The target is a bacterial protein with a cupin 2 conserved barrel domain. Its binding site spans a set of strands and the loops around them, and the binder is a 69-residue minibinder with three helices.

Target sequence: MTTAQIRTDLPLFKAVAGHHQPAPFYLTSDMFGGLPVQLAGGELSDKVGKPVADPHTHPVPEIYLLVSPNPGGARISVLLDGDEHELSSPATLYIPAGAEHRFVTLAAEPGSYCFGVLLGEDA

Starting design: SEEERKENLKKQARAALALIMQIGQAYKNGASQEEIMDLIQQLLDVLQNMVKEYGAEDIVRAFQEVLNQ

Predicted structure:
């Protein structure tokens, strides 16, 4: 195990339920002997129309934070418990624990992100 | 200068991480959704400033540097 080394490997790509590819994480719950949060998210401009996950759930809340260099430079559609919510950057959305969710990128300029702050372990 | 630019980015990354930790701790301590959303708005503002001025590689590097301190 090499986890005692200085971290030069961010983002950490984690296989998570519902995701088509390992997801980029910047904080994981196992860092530093345990964290109460995780931070994930990737750049969106090459993901228009290409959701990174199927609809899924996890036992902790998640907070989406949609940002872009210019206001309105990113738009996403979020499925949340059967309802669709359109967000335009800058925006945030609180996803309750256990709520079924997934986002699809509708438009994204270069440098746009949808960050996810998970309030605990995703599984 | 480029050094000032990098140091400013590290300050913002540090602020973002501090807010993320505050959000996590507040939730763990039973804080209301409204209280968490206030911290989230502050985090959104910091992240928005970072993506406005910096590229993805620089942002990731700044997070790495702050986490390795």

All structures and outcomes here are computed by structure prediction, not measured in an experiment. Each step swaps binder residues in the working design, the best so far, and is judged against it. The residues they touch are always the target's.

## Step 1: All three helices

Problem: Ile20 lies against the target's Val37, Leu39 and Val117, Gly24 grazes Pro36, Val37 and Leu119, Val51 meets Val67 and Ser68, and Leu67 covers Leu27 and Phe32. What follows from Ile20 to Arg, Gly24 to Phe, Val51 to Tyr and Leu67 to Asn?

Solution: Predicted affinity is far lower, with no reliable pose. Polar groups on hydrophobic patches and crowding by new rings are both plausible causes.

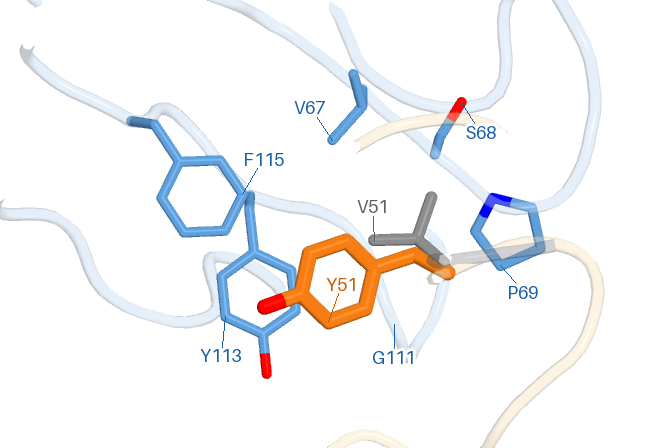
Val51 to Tyr, overlaid on the earlier pose near Val67, Ser68 and Tyr113, with the old side chain gray, the new one orange and target residues blue. Here and below, any dashes link polar atoms that lie close in one sampled model; only those that persist from model to model count as bonds in the text.

## Step 2: Positions 28, 47, 48 and 68

Problem: Lys28 skims the target's Pro36, Leu47 touches Leu65 and Phe115, Gln48 hydrogen-bonds to Ser68's backbone, and Asn68 to Arg7's. How do Lys28 to Tyr, Leu47 to Phe, Gln48 to Glu and Asn68 to Met fare?

Solution: The variant ranks much lower. Tyr28 bonds to Leu119's backbone and Phe47 adds Leu39, but Glu48 and Met68 only make packing contacts. Losing their backbone hydrogen bonds may outweigh the gains.

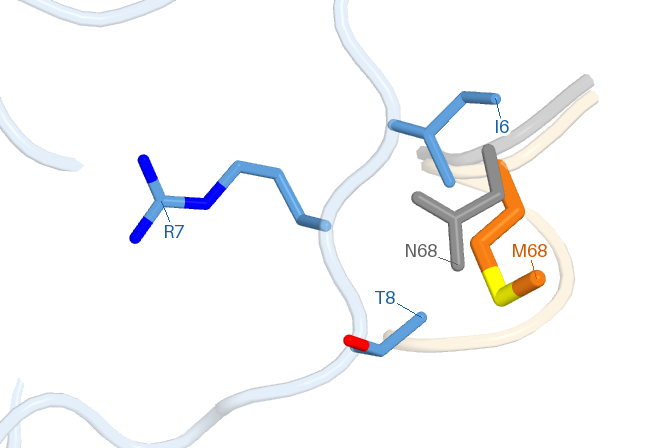
Asn68 to Met, beside the target's Ile6, Arg7 and Thr8.

## Step 3: Helices 2 and 3

Problem: Leu44 and Leu47 share the target's Leu65, while Gln48 and Gln64 bond to the backbone at Ser68 and Leu10. What about Leu44 to Tyr, Leu47 to Ile, Gln48 to Glu and Gln64 to Arg?

Solution: Predicted binding is sharply reduced, and the binder's placement becomes uncertain. Tyrosine may be too bulky here, though no swap is isolated.

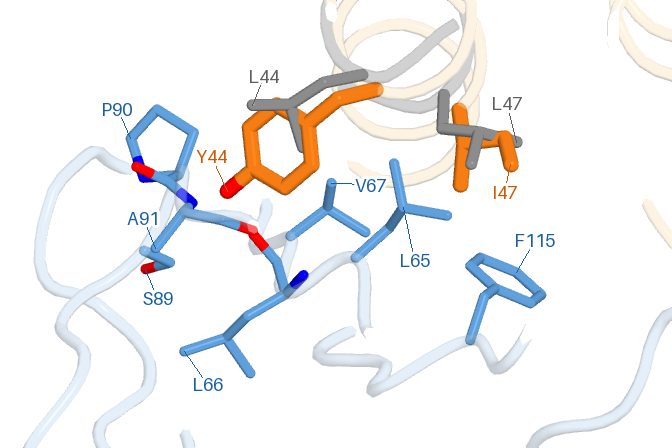
Leu44 to Tyr and Leu47 to Ile, overlaid on the earlier pose near Leu65, Pro90 and Phe115.

## Step 4: Position 64

Problem: Gln64 touches the target's Thr8 and Leu10 and bonds to Leu10's backbone. What does Gln64 to Ser do alone?

Solution: It comes out far behind in the prediction. Ser64 only touches Leu10, the binder's Asn68 loses Ile6 and its bond to Arg7, and Leu47 leaves Phe115. In this design, the shorter side chain seems to loosen the hold on the loop.

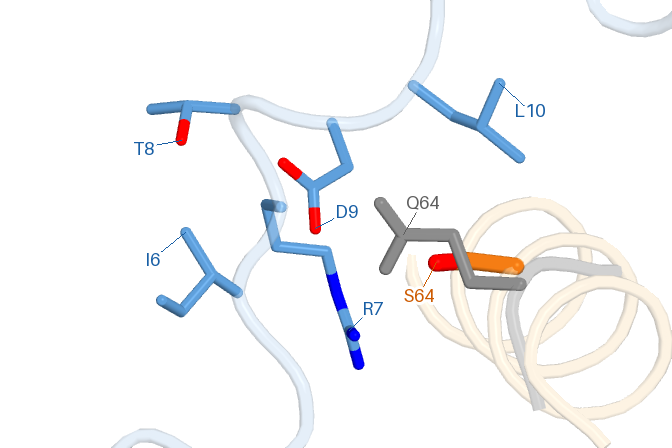
Gln64 to Ser, along the target's loop from Ile6 to Leu10.

## Step 5: Positions 40 and 63

Problem: Ile40 rests on the target's Ile63 and Thr92, while the binder's Phe63 has no consistent target contact. What happens with Ile40 to Glu and Phe63 to Asp?

Solution: Predicted affinity is much lower, and no dependable pose emerges. Burying charge is costly, which could harm the interface at 40 or the binder's own fold at 63.

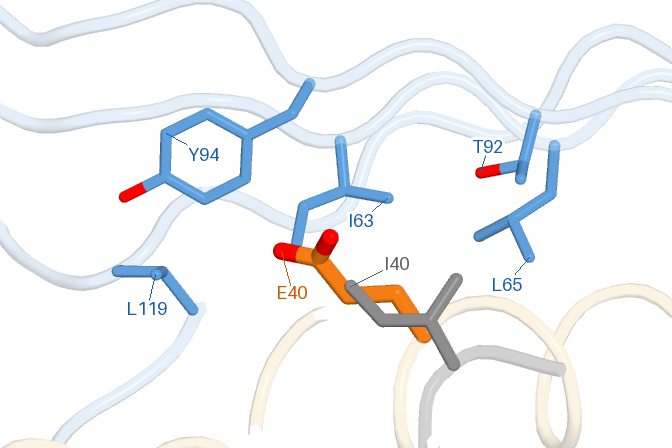
Ile40 to Glu, overlaid on the earlier pose near Ile63, Leu65 and Thr92.

## Step 6: Position 40

Problem: With Ile40 still against the target's Ile63 and Thr92, what is the effect of Ile40 to Leu, its isomer?

Solution: This too ranks far lower, without a trustworthy pose. The starting design may be sensitive to side-chain branching here, but the contacts do not explain so large a drop.

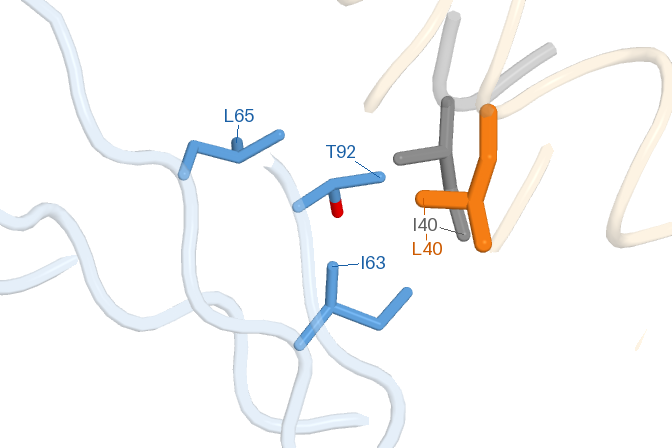
Ile40 to Leu, with the target's Ile63, Leu65 and Thr92.

## Step 7: Positions 21, 25, 52 and 64

Problem: Met21 touches the target's Leu27 and Leu35, Gln25 brushes Pro36, Lys52 brushes Pro69, and Gln64 bonds to Leu10. Where do Met21 to Ile, Gln25 to Phe, Lys52 to Ala and Gln64 to Ser lead?

Solution: Predicted binding is improved, and all four swaps enter the working design. Ile21 keeps Leu35, Ala52 stays peripheral, and Ser64 touches Leu10. Phe25 now sits against Pro36, a favorable ring pairing that may help offset the serine, although credit belongs to the set.

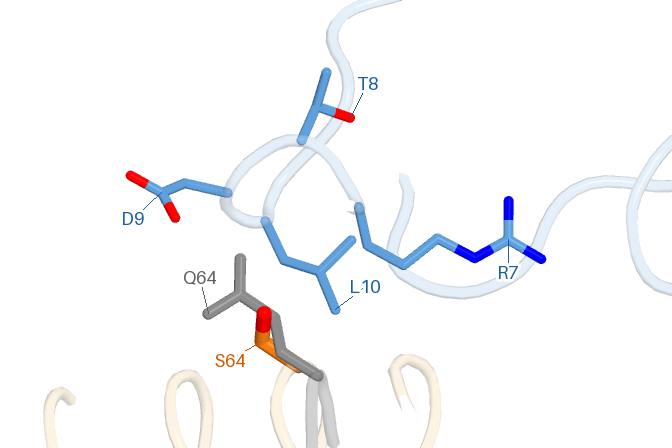
Gln64 to Ser, beside the target's Arg7, Thr8, Asp9 and Leu10.

## Step 8: Position 43

Problem: Leu43 leans on the target's Leu65. How does Leu43 to Asn compare?

Solution: Predicted binding is essentially unchanged, so Leu43 stays. Asn43 hardly reaches Leu65, while helix 1 gains contacts with Leu27 and Val117, perhaps compensating.

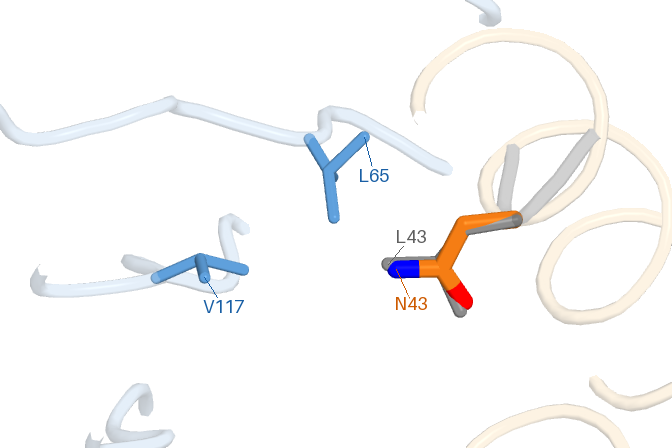
Leu43 to Asn, near the target's Leu65 and Val117.

## Step 9: A ring at 64

Problem: Ser64 touches the target's Leu10. What does Ser64 to Phe change?

Solution: The variant ranks about level, and serine remains. Phe64 spreads from Arg7 to Leu10, while the binder's Ile20 loses Leu27. Extra contact with this loop apparently need not bring a net gain.

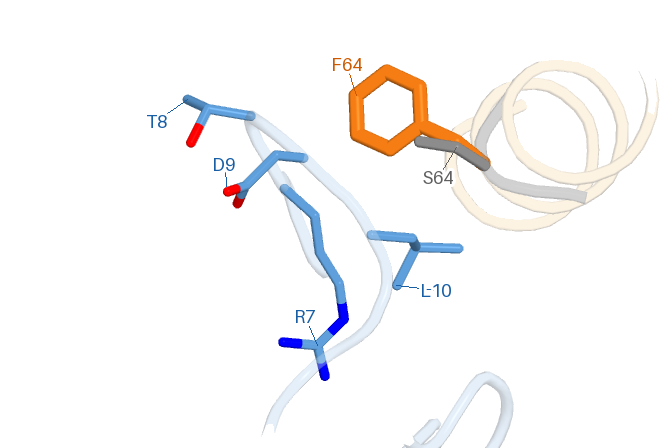
Ser64 to Phe, along the target's Arg7 to Leu10.

## Step 10: Positions 44 and 68

Problem: Leu44 spans the target's Leu65, Pro90, Ala91 and Thr92, and Asn68 bonds to Arg7's backbone. What comes of Leu44 to Val with Asn68 to Gln?

Solution: Predicted affinity is lower. Gln68 preserves the bond, but Val44 misses Pro90 and Ala91, and the binder's Leu47 loses Leu65. Valine's shorter reach is the likelier cause.

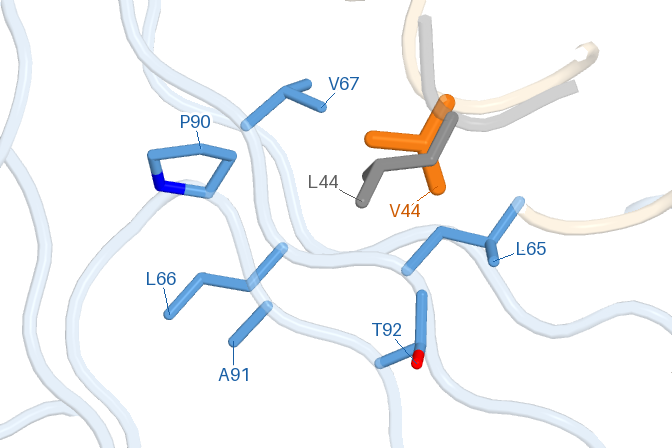
Leu44 to Val, among the target's Leu65, Pro90, Ala91 and Thr92.

## Step 11: Position 20

Problem: Ile20 contacts the target's Leu27, Val37 and Leu39. How does Ile20 to Ala turn out?

Solution: It comes out ahead in the prediction and joins the working design. Ala20 makes little contact itself, but the binder's Leu17 and Ile21 regain Leu27, and Phe63 reaches Tyr26. Removing bulk probably lets these neighbors settle closer.

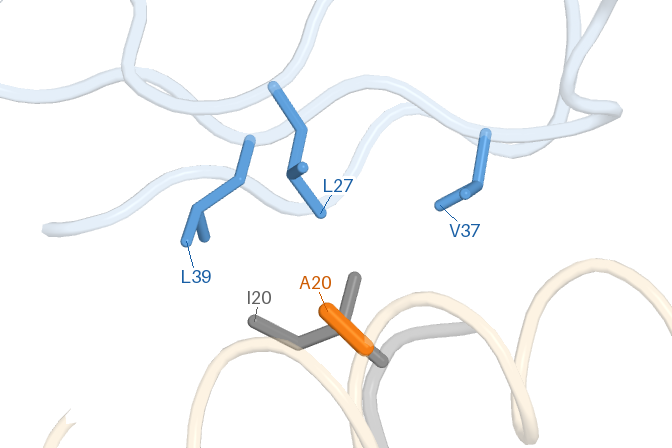
Ile20 to Ala, facing the target's Leu27, Val37 and Leu39.

## Step 12: Helices 1 and 2

Problem: Phe25 meets the target's Pro36, Met37 meets Tyr94, Leu44 covers Leu65 and its surroundings, and Leu47 touches Phe115. What results from Phe25 to Leu, Met37 to Phe, Leu44 to Glu and Leu47 to Lys?

Solution: Predicted binding is greatly reduced, leaving no credible pose. The two charges facing hydrophobic strands are the main suspects.

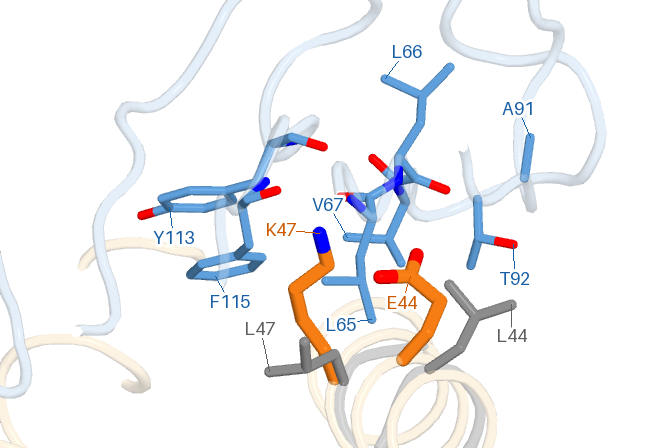
Leu44 to Glu and Leu47 to Lys, overlaid on the earlier pose near Leu65, Thr92 and Phe115.

## Step 13: Positions 17 and 40

Problem: Leu17 touches the target's Leu27, and Ile40 now reaches Ile63, Leu65, Thr92 and Val117. How do Leu17 to Tyr and Ile40 to Leu perform together?

Solution: The ranking holds roughly steady, and neither is kept. Tyr17 adds packing and a backbone hydrogen bond at Tyr26, while Leu40 retains only Ile63. The effects may cancel, or this design may tolerate leucine better than the start does.

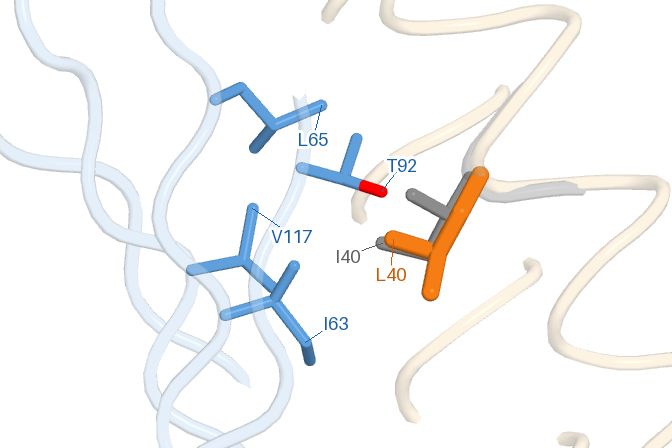
Ile40 to Leu, amid the target's Ile63, Leu65, Thr92 and Val117.

## Step 14: Two aromatic residues

Problem: Tyr27 lies on the target's Pro61 and Leu119, and Phe63 on Tyr26. What about Tyr27 to Asp with Phe63 to Leu?

Solution: Predicted affinity is about the same, so the working design stands. Asp27 keeps Leu119 and Leu63 keeps Tyr26, suggesting that neither ring is essential.

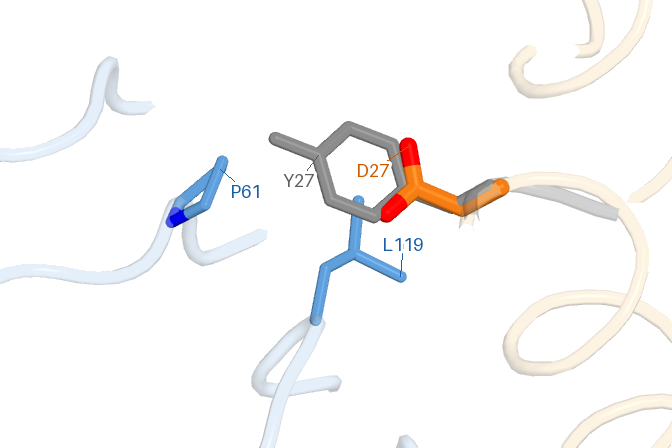
Tyr27 to Asp, beside the target's Pro61 and Leu119.

## Step 15: Positions 56 and 60

Problem: Ala56 touches the target's Tyr113, and Val60 touches Leu10 and Tyr26. What do Ala56 to Pro and Val60 to His bring?

Solution: The pair ranks higher and is carried forward. Pro56 adds Gly111, while His60 packs against Pro11, Tyr26 and Tyr113 and hydrogen-bonds to both tyrosines. Histidine's polar ring plausibly suits these partners, though proline may also contribute.

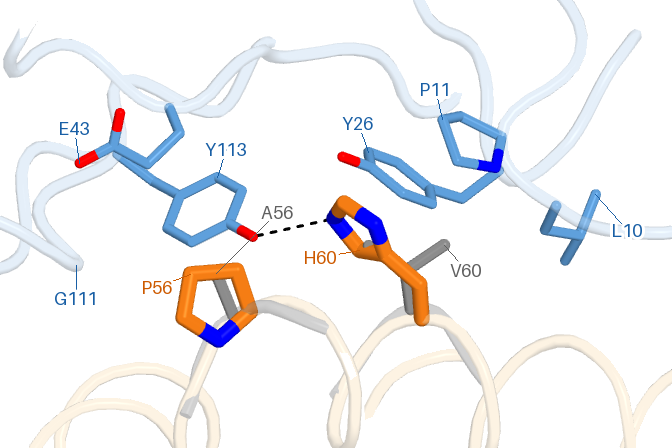
Val60 to His and Ala56 to Pro, near the target's Pro11, Tyr26, Gly111 and Tyr113.

## Step 16: Two isoleucines

Problem: Ile21 contacts the target's Leu27 and Leu35, and Ile40 still spans Ile63, Leu65, Thr92 and Val117. How do Ile21 to Leu and Ile40 to Leu compare?

Solution: Predicted binding is virtually unchanged, and both isoleucines stay. Leu21 keeps the same partners, but Leu40 again holds only Ile63. Contacts elsewhere probably make that loss bearable now.

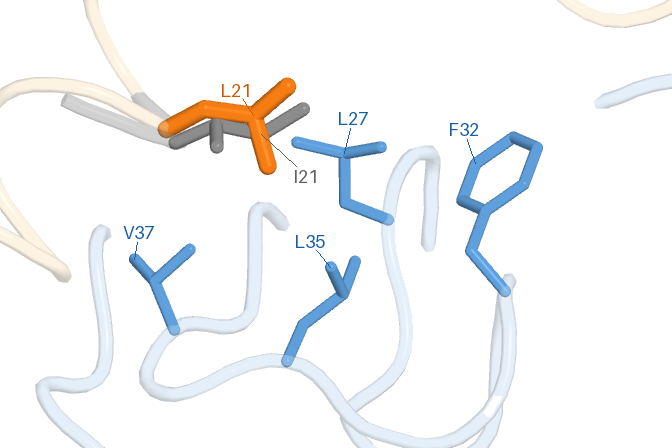
Ile21 to Leu, near the target's Leu27, Phe32 and Leu35.

## Step 17: Positions 24, 25, 48 and 51

Problem: Gly24 grazes the target's Pro36, Val37 and Leu119, Phe25 covers Pro36, Gln48 bonds to Ser68's backbone, and Val51 meets Val67, Ser68 and Tyr113. What follows from Gly24 to Val, Phe25 to Trp, Gln48 to Ile and Val51 to Lys?

Solution: The variant falls far behind in the prediction, with no convincing pose. Crowding at 24, a lost hydrogen bond at 48 or buried charge at 51 could each be responsible.

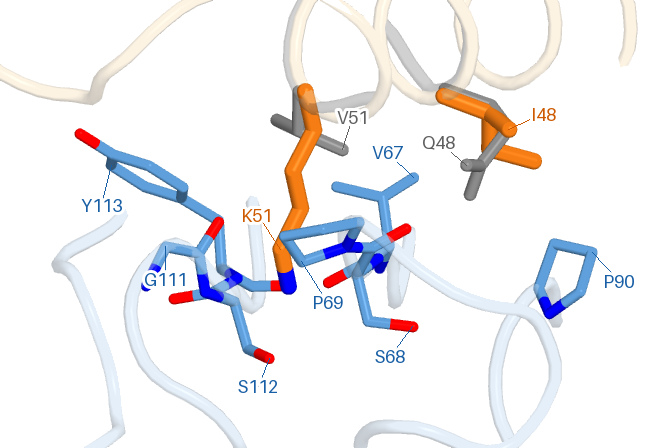
Val51 to Lys and Gln48 to Ile, overlaid on the earlier pose near Val67, Ser68 and Tyr113.

## What the target wants

The overall best is the design from step 15, which includes the swaps from steps 7 and 11. It ranks far above the start, with a confidently predicted interface.

Final design: SEEERKENLKKQARAALALAIQIGFAYKNGASQEEIMDLIQQLLDVLQNMVAEYGPEDIHRAFSEVLNQ

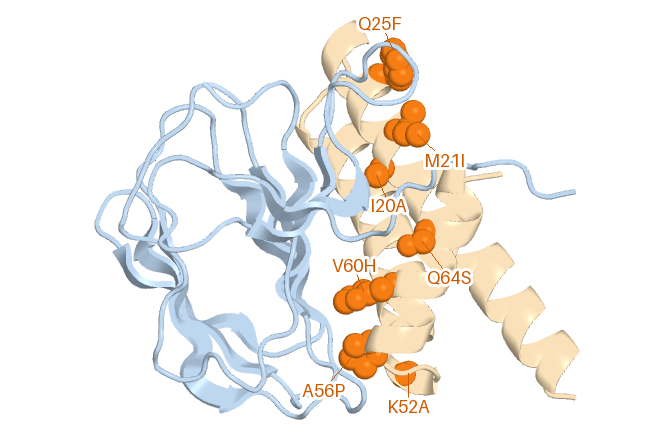
The final complex, with the target pale blue, the binder pale orange and the changed side chains as orange spheres.

The predictions favor a hydrophobic face on helix 2, with the binder's Ile40, Leu44, Leu47 and Val51 covering the target's strands around Leu65, Thr92 and Phe115. On helix 1, they favor a small residue at 20, aliphatic side chains at 17 and 21 against Leu27, and Phe25 on Pro36. On helix 3, Pro56 and His60 together suit the target's Tyr113 and Tyr26, while Leu67 covers Phe32. Gln48, Ser64 and Asn68 supply hydrogen bonds to loop backbones. Binder positions 27 and 43 appear more forgiving.

The predictions argue against charges at 20, 40, 44, 47 or 51, bulk at 24, shortening Leu44 and replacing Gln48, though all these warnings come from combined swaps. Context matters too: Gln64 to Ser and Ile40 to Leu each rank far lower alone in the starting design, yet are tolerated in later combinations.